This site asks a binder to cover a greasy patch while satisfying the charges around it. On the target, a Fido domain-containing protein from a Candidatus Woesearchaeota archaeon, leucine, valine, isoleucine and alanine side chains on helices lie among acidic residues and lysines. The binder is a nanobody, numbered sequentially along its chain rather than by an antibody scheme. Every structure and effect described here is computed, and none rests on a binding measurement.

Target sequence: MFIEKDVINLNKLFSNGIIRNKGSLSFALSSIKNKGSLEQLSYLARAVITDHVFEDGNKRTAAVLIIAYFTEFEIGFDKERITKAVLDIAAKNITNIAKIRRMIKNVIR

Starting nanobody: EVQLVESGGGLVQAGGSLRLSCVASGIIVEDNVLAWYRQPPGNERDWVATIWRKLQDEADSVKGRFTVSRDNAKNTLYLQMNSLEPEDTATYYCWDANNKIWGQGTLVTVSS

A model of the two together, with the target as the first chain:
């Protein structure tokens, strides 16, 4: 679904695309290779939101990644719920993938 | 050499419509993360809309009124602006995130 270039270029909408935690981004992208699409997204969301992959704009980048995912698969979503999910993951420092997946799934209409 | 050239701005009455164009050269608009921003007089540049693959996302302040789109054959990005309000008065810029290139901007003035 996503490659490293895609994630960096989406961050450039809000910041400079500078990566501070390349290891977390690389791990999330390799983990996506062999997993279902929503689980892949959950690893990316954790990397960007919780592990702070980028210098700045992490929450906004994560939100647009989630929007891009649901748009690509033509799945209806509530944009305000996406924002709330991203903010909650960040504020509560959530690292559990199953919990992140449930929170992302709850934005579906 | 990457260039983005906006056009379509002008003076319009509140409630009216305009369609902005951004003709690109040196990139393929289908492949890149492209966006519209606007800079109201005396203010900072604000994000308006993004297009990337199937993603079409607009700022909450313009949702339902503005639509971003592209024509890959013409290598052109569009912003359709409906139900314009005086608060939409700004210089509108297109942006290519992949190359960090701005267009020169096109002025939209919305009168009461």
């Amino acid at each position: 679904m996503f490659i490293e270039k895609d994630v960096i270029n989406l961050n450039k909408l809000f910041s400079n695309g500078i990566i501070r935690n390349k290891g977390s981004l690389s791990f999330a992208l390799s983990s996506i290779k062999n997993k279902g699409s929503l689980e892949q997204l959950s690893y990316l969301a954790r990397a960007v939101i919780t592990d702070h992959v980028f210098e700045d704009g992490n929450k906004r980048t994560a939100a647009v990644l989630i929007i891009a995912y649901f748009t690509e698969f033509e799945i209806g979503f509530d944009k305000e719920r996406i924002t709330k999910a991203v903010l909650d993951i960040a504020a509560k420092n959530i690292t559990n993938i199953a919990k992140i997946r449930r929170m992302i799934k709850n934005v579906i209409r | 050499e990457v260039q983005l050239v906006e056009s379509g701005g002008g003076l319009v009455q509140a409630g009216g419509s305009l369609r902005l164009s951004c003709v690109a050269s040196g990139i393929i608009v289908e492949d890149n993360v492209l966006a519209w921003y606007r800079q109201p007089p005396g203010n900072e540049r604000d994000w308006v809309a993004t297009i990337w693959r199937k993603l079409q996302d607009e700022a909450d302040s313009v949702k339902g009124r503005f639509t971003v789109s592209r024509d890959n054959a013409k290598n052109t990005l569009y912003l359709q602006m409906n139900s314009l309000e005086p608060e939409d008065t700004a210089t509108y810029y297109c942006w290519d995130a992949n190359n960090k290139i701005w267009g020169q901007g096109t002025l939209v003035t919305v009168s009461s």

In the starting model, the nanobody's V33, T50, W52 and L55 cover target F2, L10, L13, I67 and A68. Its R53 pairs with target D6, its K54 with target E74, and its D57 and D60 with target K79. All mutations are in the nanobody, and each mutant is compared with the working design, the best so far.

## Mutant 1: CDR2 and CDR3

D57->L with N98->F is predicted to be severely damaging. L57 gives up the salt bridge to target K79 and rests on target V64 and I67, while the nanobody's E58 and D60 also let go of K79. F98 leaves target N9 for K5. Either mutation could be responsible, and neither is kept.

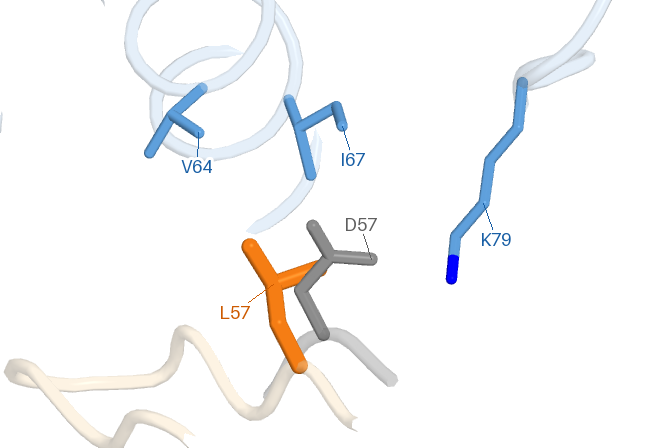
D57->L beside target V64, I67 and K79, with the old side chain gray, the new one orange and target residues blue. In every panel, a dashed line is a polar contact in that particular model; the description keeps to bonds found in a majority of the models.

## Mutant 2: position 53

With R53->H alone, the design ranks far lower and has no reliable docked position. This CDR2 arginine forms a salt bridge with target D6 and a hydrogen bond to the backbone of target M1. Histidine is shorter and mostly neutral, so it probably cannot supply the same reach and charge.

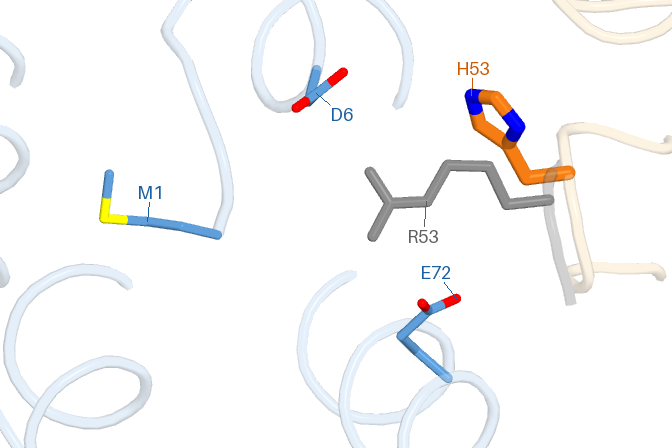
R53->H with target M1, D6 and E72.

## Mutant 3: three CDR2 positions

Combining R53->S, L55->S and E58->Y leaves the nanobody much less likely to bind, by the model. No dependable pose emerges. The serines remove the charge facing target D6 and the hydrophobic cover over target I67 and A68, while position 58 had held target K79 through a backbone hydrogen bond. Losing the arginine may be enough to explain the result.

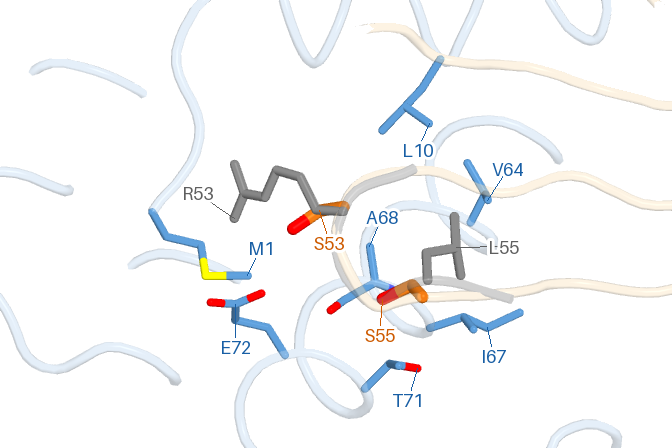
L55->S and R53->S laid onto the earlier pose, with target M1, L10, V64, I67, A68, T71 and E72.

## Mutant 4: positions 53, 57 and 95

R53->D, D57->S and W95->L together rank far below the working design. The model cannot place this mutant with confidence. D53 would set one carboxylate against another at target D6, and S57 has no charge to offer target K79. W95, in CDR3, only grazed target K12 and L13, so the charge changes are the likelier cause.

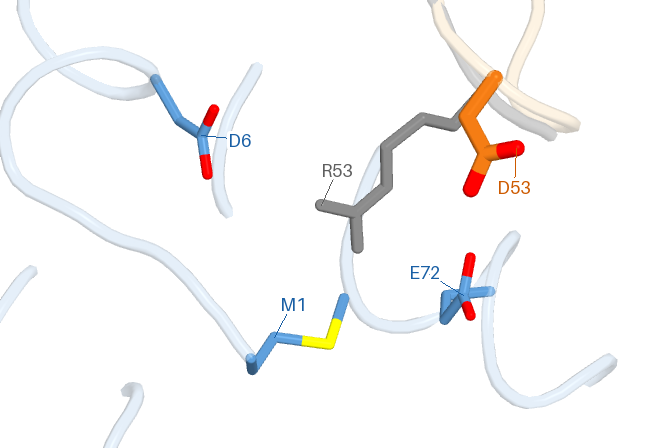
R53->D laid onto the earlier pose, with target M1, D6 and E72.

## Mutant 5: positions 53 and 57

Under R53->N and D57->P, the modelled interface deteriorates sharply, leaving no settled pose. Asparagine can form hydrogen bonds but cannot replace the salt bridge to target D6. Proline removes a partner of target K79 and may also distort the CDR2 backbone.

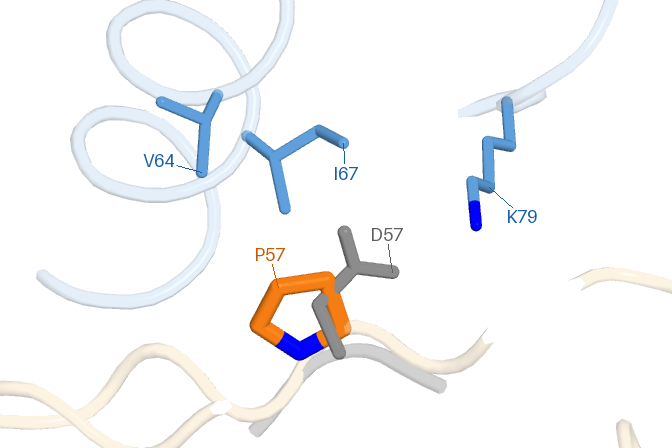
D57->P laid onto the earlier pose, with target V64, I67 and K79.

## Mutant 6: CDR1 and CDR2

D31->K with D57->L is predicted to be advantageous, and both enter the working design. Position 31 has no lasting target contact with either side chain. L57 again lies on target V64 and I67, the nanobody's E58 and D60 again release target K79, and its K63 comes near that like charge.

Burying hydrophobic surface may be worth more here than exposed salt bridges, though the two mutations are not tested separately. Since mutant 1 also carries L57, its poor showing now points toward F98.

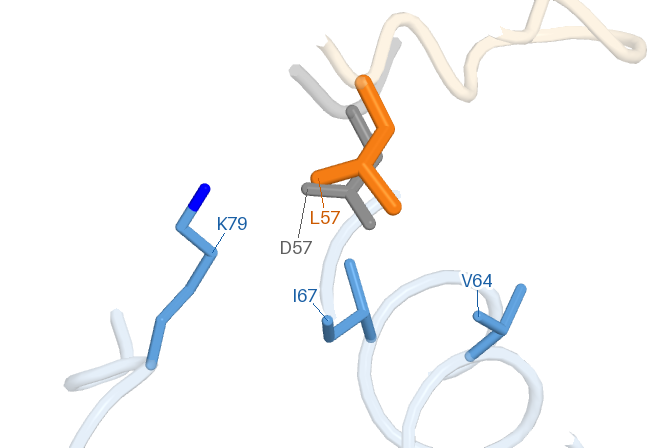
D57->L with target V64, I67 and K79.

## Mutant 7: positions 53 and 55

The pair R53->S and L55->Y ranks much lower and yields no trustworthy complex. Serine forfeits the salt bridge to target D6. Tyrosine may be too large for the place leucine occupies on target I67 and A68, but the missing arginine masks its effect.

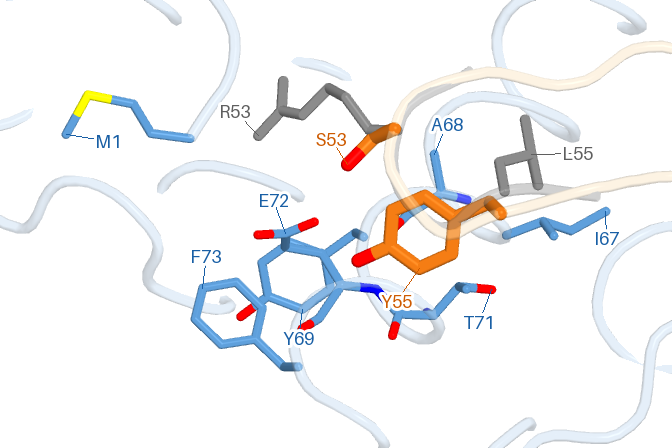
L55->Y and R53->S laid onto the earlier pose, with target M1, I67, A68, Y69, T71, E72 and F73.

## Mutant 8: positions 33, 57 and 58

V33->F, L57->F and E58->D are predicted to be highly damaging as a set. F33 meets the same target N9, L10 and L13 as valine did. F57 keeps target V64 but exchanges I67 for L13, and position 58 stays out of contact.

The nanobody's W47 now touches target L13, but its Y37 loses the hydrogen bond to that residue's backbone and its W95 comes off target K12. The two added rings may crowd the area around L13.

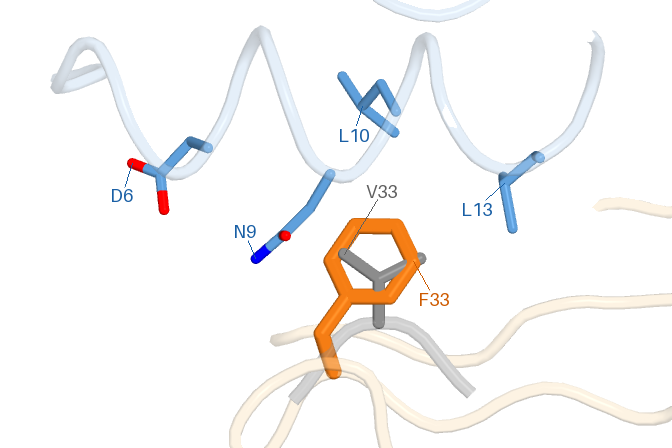
V33->F with target D6, N9, L10 and L13.

## Mutant 9: position 56

Q56->E is predicted to be tolerated, ranking about level with the working design. Neither side chain engages the target consistently. The nanobody's D60 regains its salt bridge to target K79, while its K54 loses a hydrogen bond to the backbone of target E72, changes that may offset each other. Q56 stays.

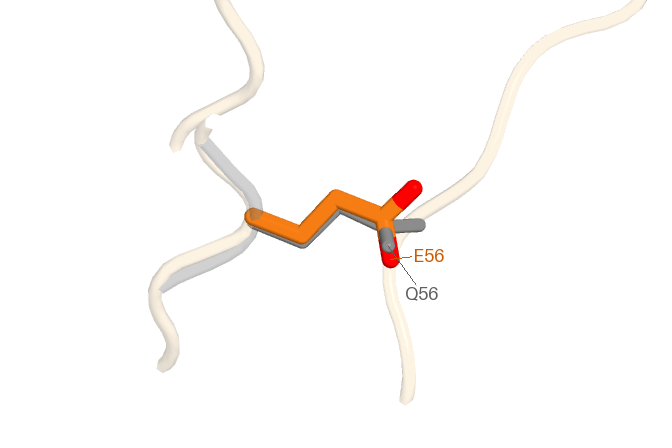
Q56->E, with no target residue near enough to draw.

## Mutant 10: the CDR3 loop

With A97->I and N98->P, the modelled interface deteriorates. I97 lies against target N9, K12 and L13 but lacks the backbone hydrogen bond that alanine made to K12. P98 only brushes target K5 and N9, where asparagine had a hydrogen bond to N9. The nanobody's V33 also slips off target L10 and L13. This edge of the site seems to prefer hydrogen bonds to extra bulk.

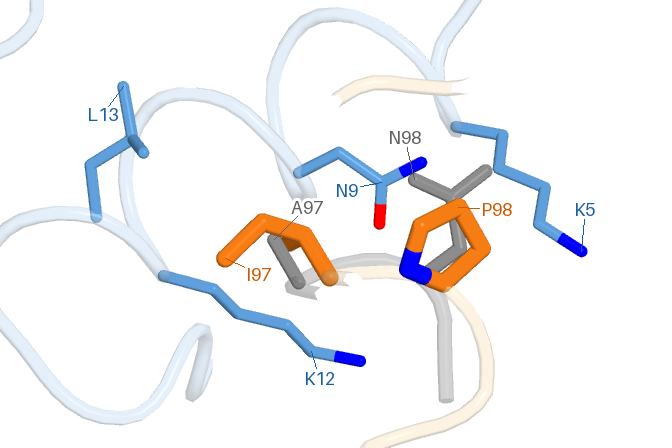
A97->I and N98->P with target K5, N9, K12 and L13.

## Mutant 11: CDR1 and CDR3

V29->A, W95->Y and K100->S together rank higher, and all three are carried forward. Position 29 stays clear of the target. Y95 touches target K12 only lightly, whereas tryptophan rested on K12 and L13. S100 forms a hydrogen bond to target K12, against which the old lysine merely lay.

The nanobody's A97 also settles against target K12, and its D60 pairs with target K79 again. Replacing a like charge with a hydrogen-bond partner is a plausible source of the gain, but no mutant isolates it.

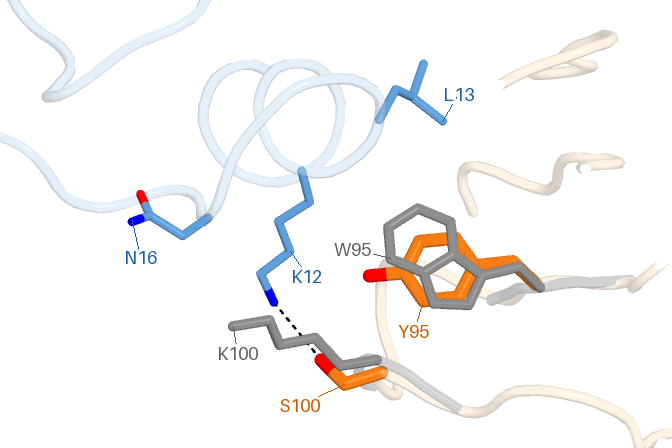
K100->S and W95->Y with target K12, L13 and N16.

## Mutant 12: position 52

W52->H makes the nanobody less likely to bind, by the model. The CDR2 tryptophan spans target F2, D6, L10 and A68, while histidine only skims the first three and misses A68. The smaller, more polar ring probably leaves this largely hydrophobic patch poorly covered.

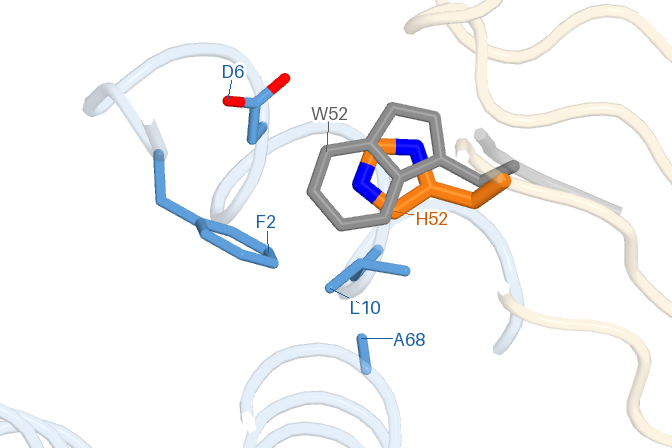
W52->H with target F2, D6, L10 and A68.

## Mutant 13: positions 54, 55 and 95

For K54->D, L55->Y and Y95->F, the predicted damage is severe, and the docking becomes uncertain. K54 had a salt bridge to target E74 and a hydrogen bond to the backbone of target E72, so aspartate would face two acidic residues. Y55 may crowd target A68, and F95 alters only a faint contact with target K12. Their separate effects are unknown.

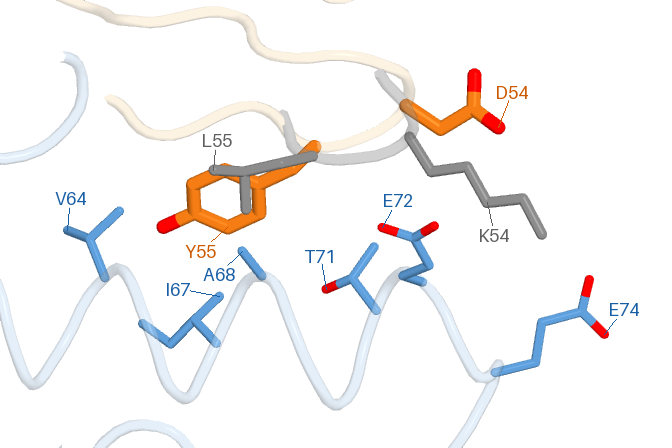
L55->Y and K54->D with target V64, I67, A68, T71, E72 and E74.

## Mutant 14: positions 57 and 58

L57->F with E58->Q ranks below the working design. Leucine at this stage rests on target I67 and K79, whereas phenylalanine reaches only target V64. Q58 loses a slight contact with K79, and the nanobody's K54 drops its hydrogen bond to target E72. As in mutant 8, F57 misses I67, which suggests that a branched aliphatic chain fits better than a ring.

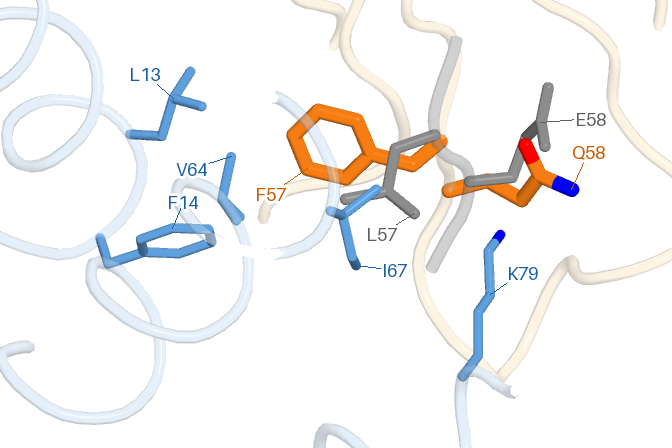
L57->F and E58->Q with target L13, F14, V64, I67 and K79.

## Mutant 15: positions 55 and 98

L55->R plus N98->H gives a nanobody that the model finds far less likely to bind. It has no well-defined pose. Arginine would bring a charge to the nonpolar contact with target A68, and histidine may not reproduce asparagine's hydrogen bond to target N9. Either could explain the loss.

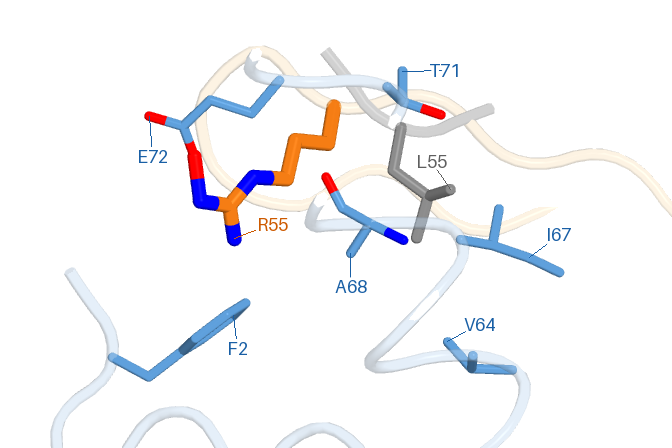
L55->R with target F2, V64, I67, A68, T71 and E72.

## Mutant 16: position 28

On mutating I28->K, the modelled interface improves, and the lysine joins the working design. This CDR1 position makes no persistent target contact before or after. The only other change is that the nanobody's A97 no longer leans on target K12, so the contacts do not explain the gain.

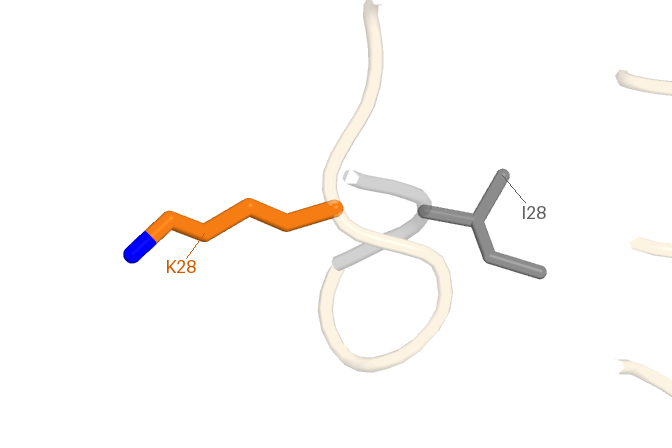
I28->K, with no target residue near enough to draw.

## Mutant 17: positions 50, 55 and 100

T50->K, L55->I and S100->G together rank far lower. K50 still touches target L13 and adds a hydrogen bond to its backbone, while the nanobody's Y37 loses its own. I55 extends from target I67 and A68 to L13 and V64, and G100 gives up the hydrogen bond to target K12.

The whole nanobody shifts, taking its V33 off target L10 and L13. The long lysine may be forcing this move, and the new contacts apparently do not make up for those lost.

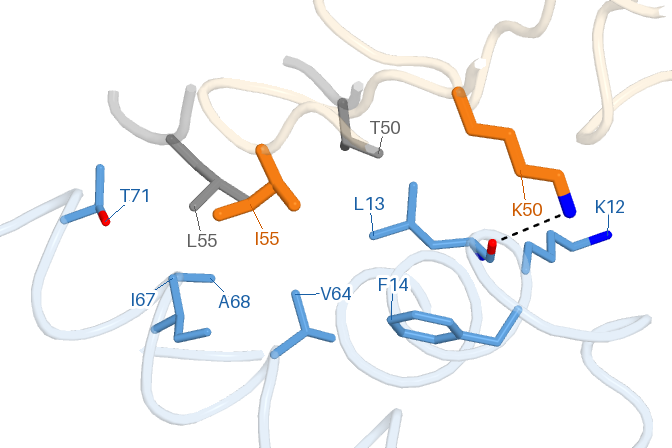
L55->I and T50->K with target K12, L13, F14, V64, I67, A68 and T71.

## The resulting design

Mutant 16 is the best overall and ranks far above the start in the predictions. It carries I28->K, V29->A, D31->K, D57->L, W95->Y and K100->S.

Final nanobody: EVQLVESGGGLVQAGGSLRLSCVASGIKAEKNVLAWYRQPPGNERDWVATIWRKLQLEADSVKGRFTVSRDNAKNTLYLQMNSLEPEDTATYYCYDANNSIWGQGTLVTVSS

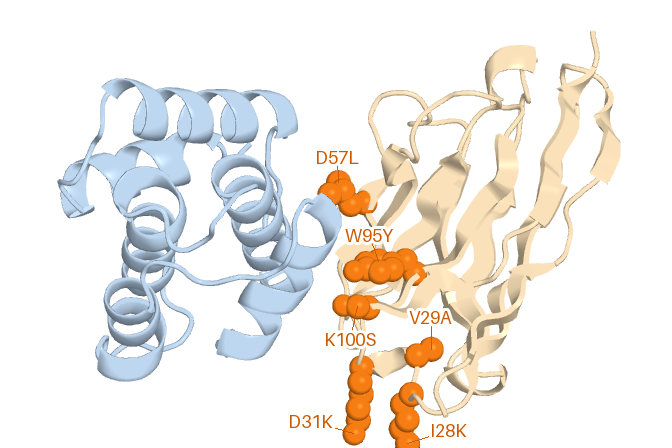
The final complex, with the target pale blue, the nanobody pale orange and side chains that differ from the start as orange spheres.

## What the target wants

The predictions favor an interface carried mainly by CDR2. The clearest evidence is for nanobody R53, whose long positive side chain reaches target D6 and M1, and W52, whose large ring covers target F2, L10 and A68. The best model also keeps K54 opposite target E74 and leucines at 55 and 57, on target I67 and its neighbors A68 and K79. Nanobody E58 and D60 hold K79 through a backbone hydrogen bond and a salt bridge.

Around target L13, the favored arrangement has compact nanobody residues at 33 and 50, with Y37 bonding to the target backbone. CDR3 supplies hydrogen bonds: N98 to target N9, and Y95, the A97 backbone and S100 to target K12. Lysine at nanobody position 28 is favored for reasons the contacts leave open.

The predictions argue against replacing R53 or shrinking W52. With less certainty, since these mutations come in combinations, they also disfavor an acid at 54, any tested substitute for L55, bulk at 33, 50 or 97, an aromatic ring at 57, and the loss of N98.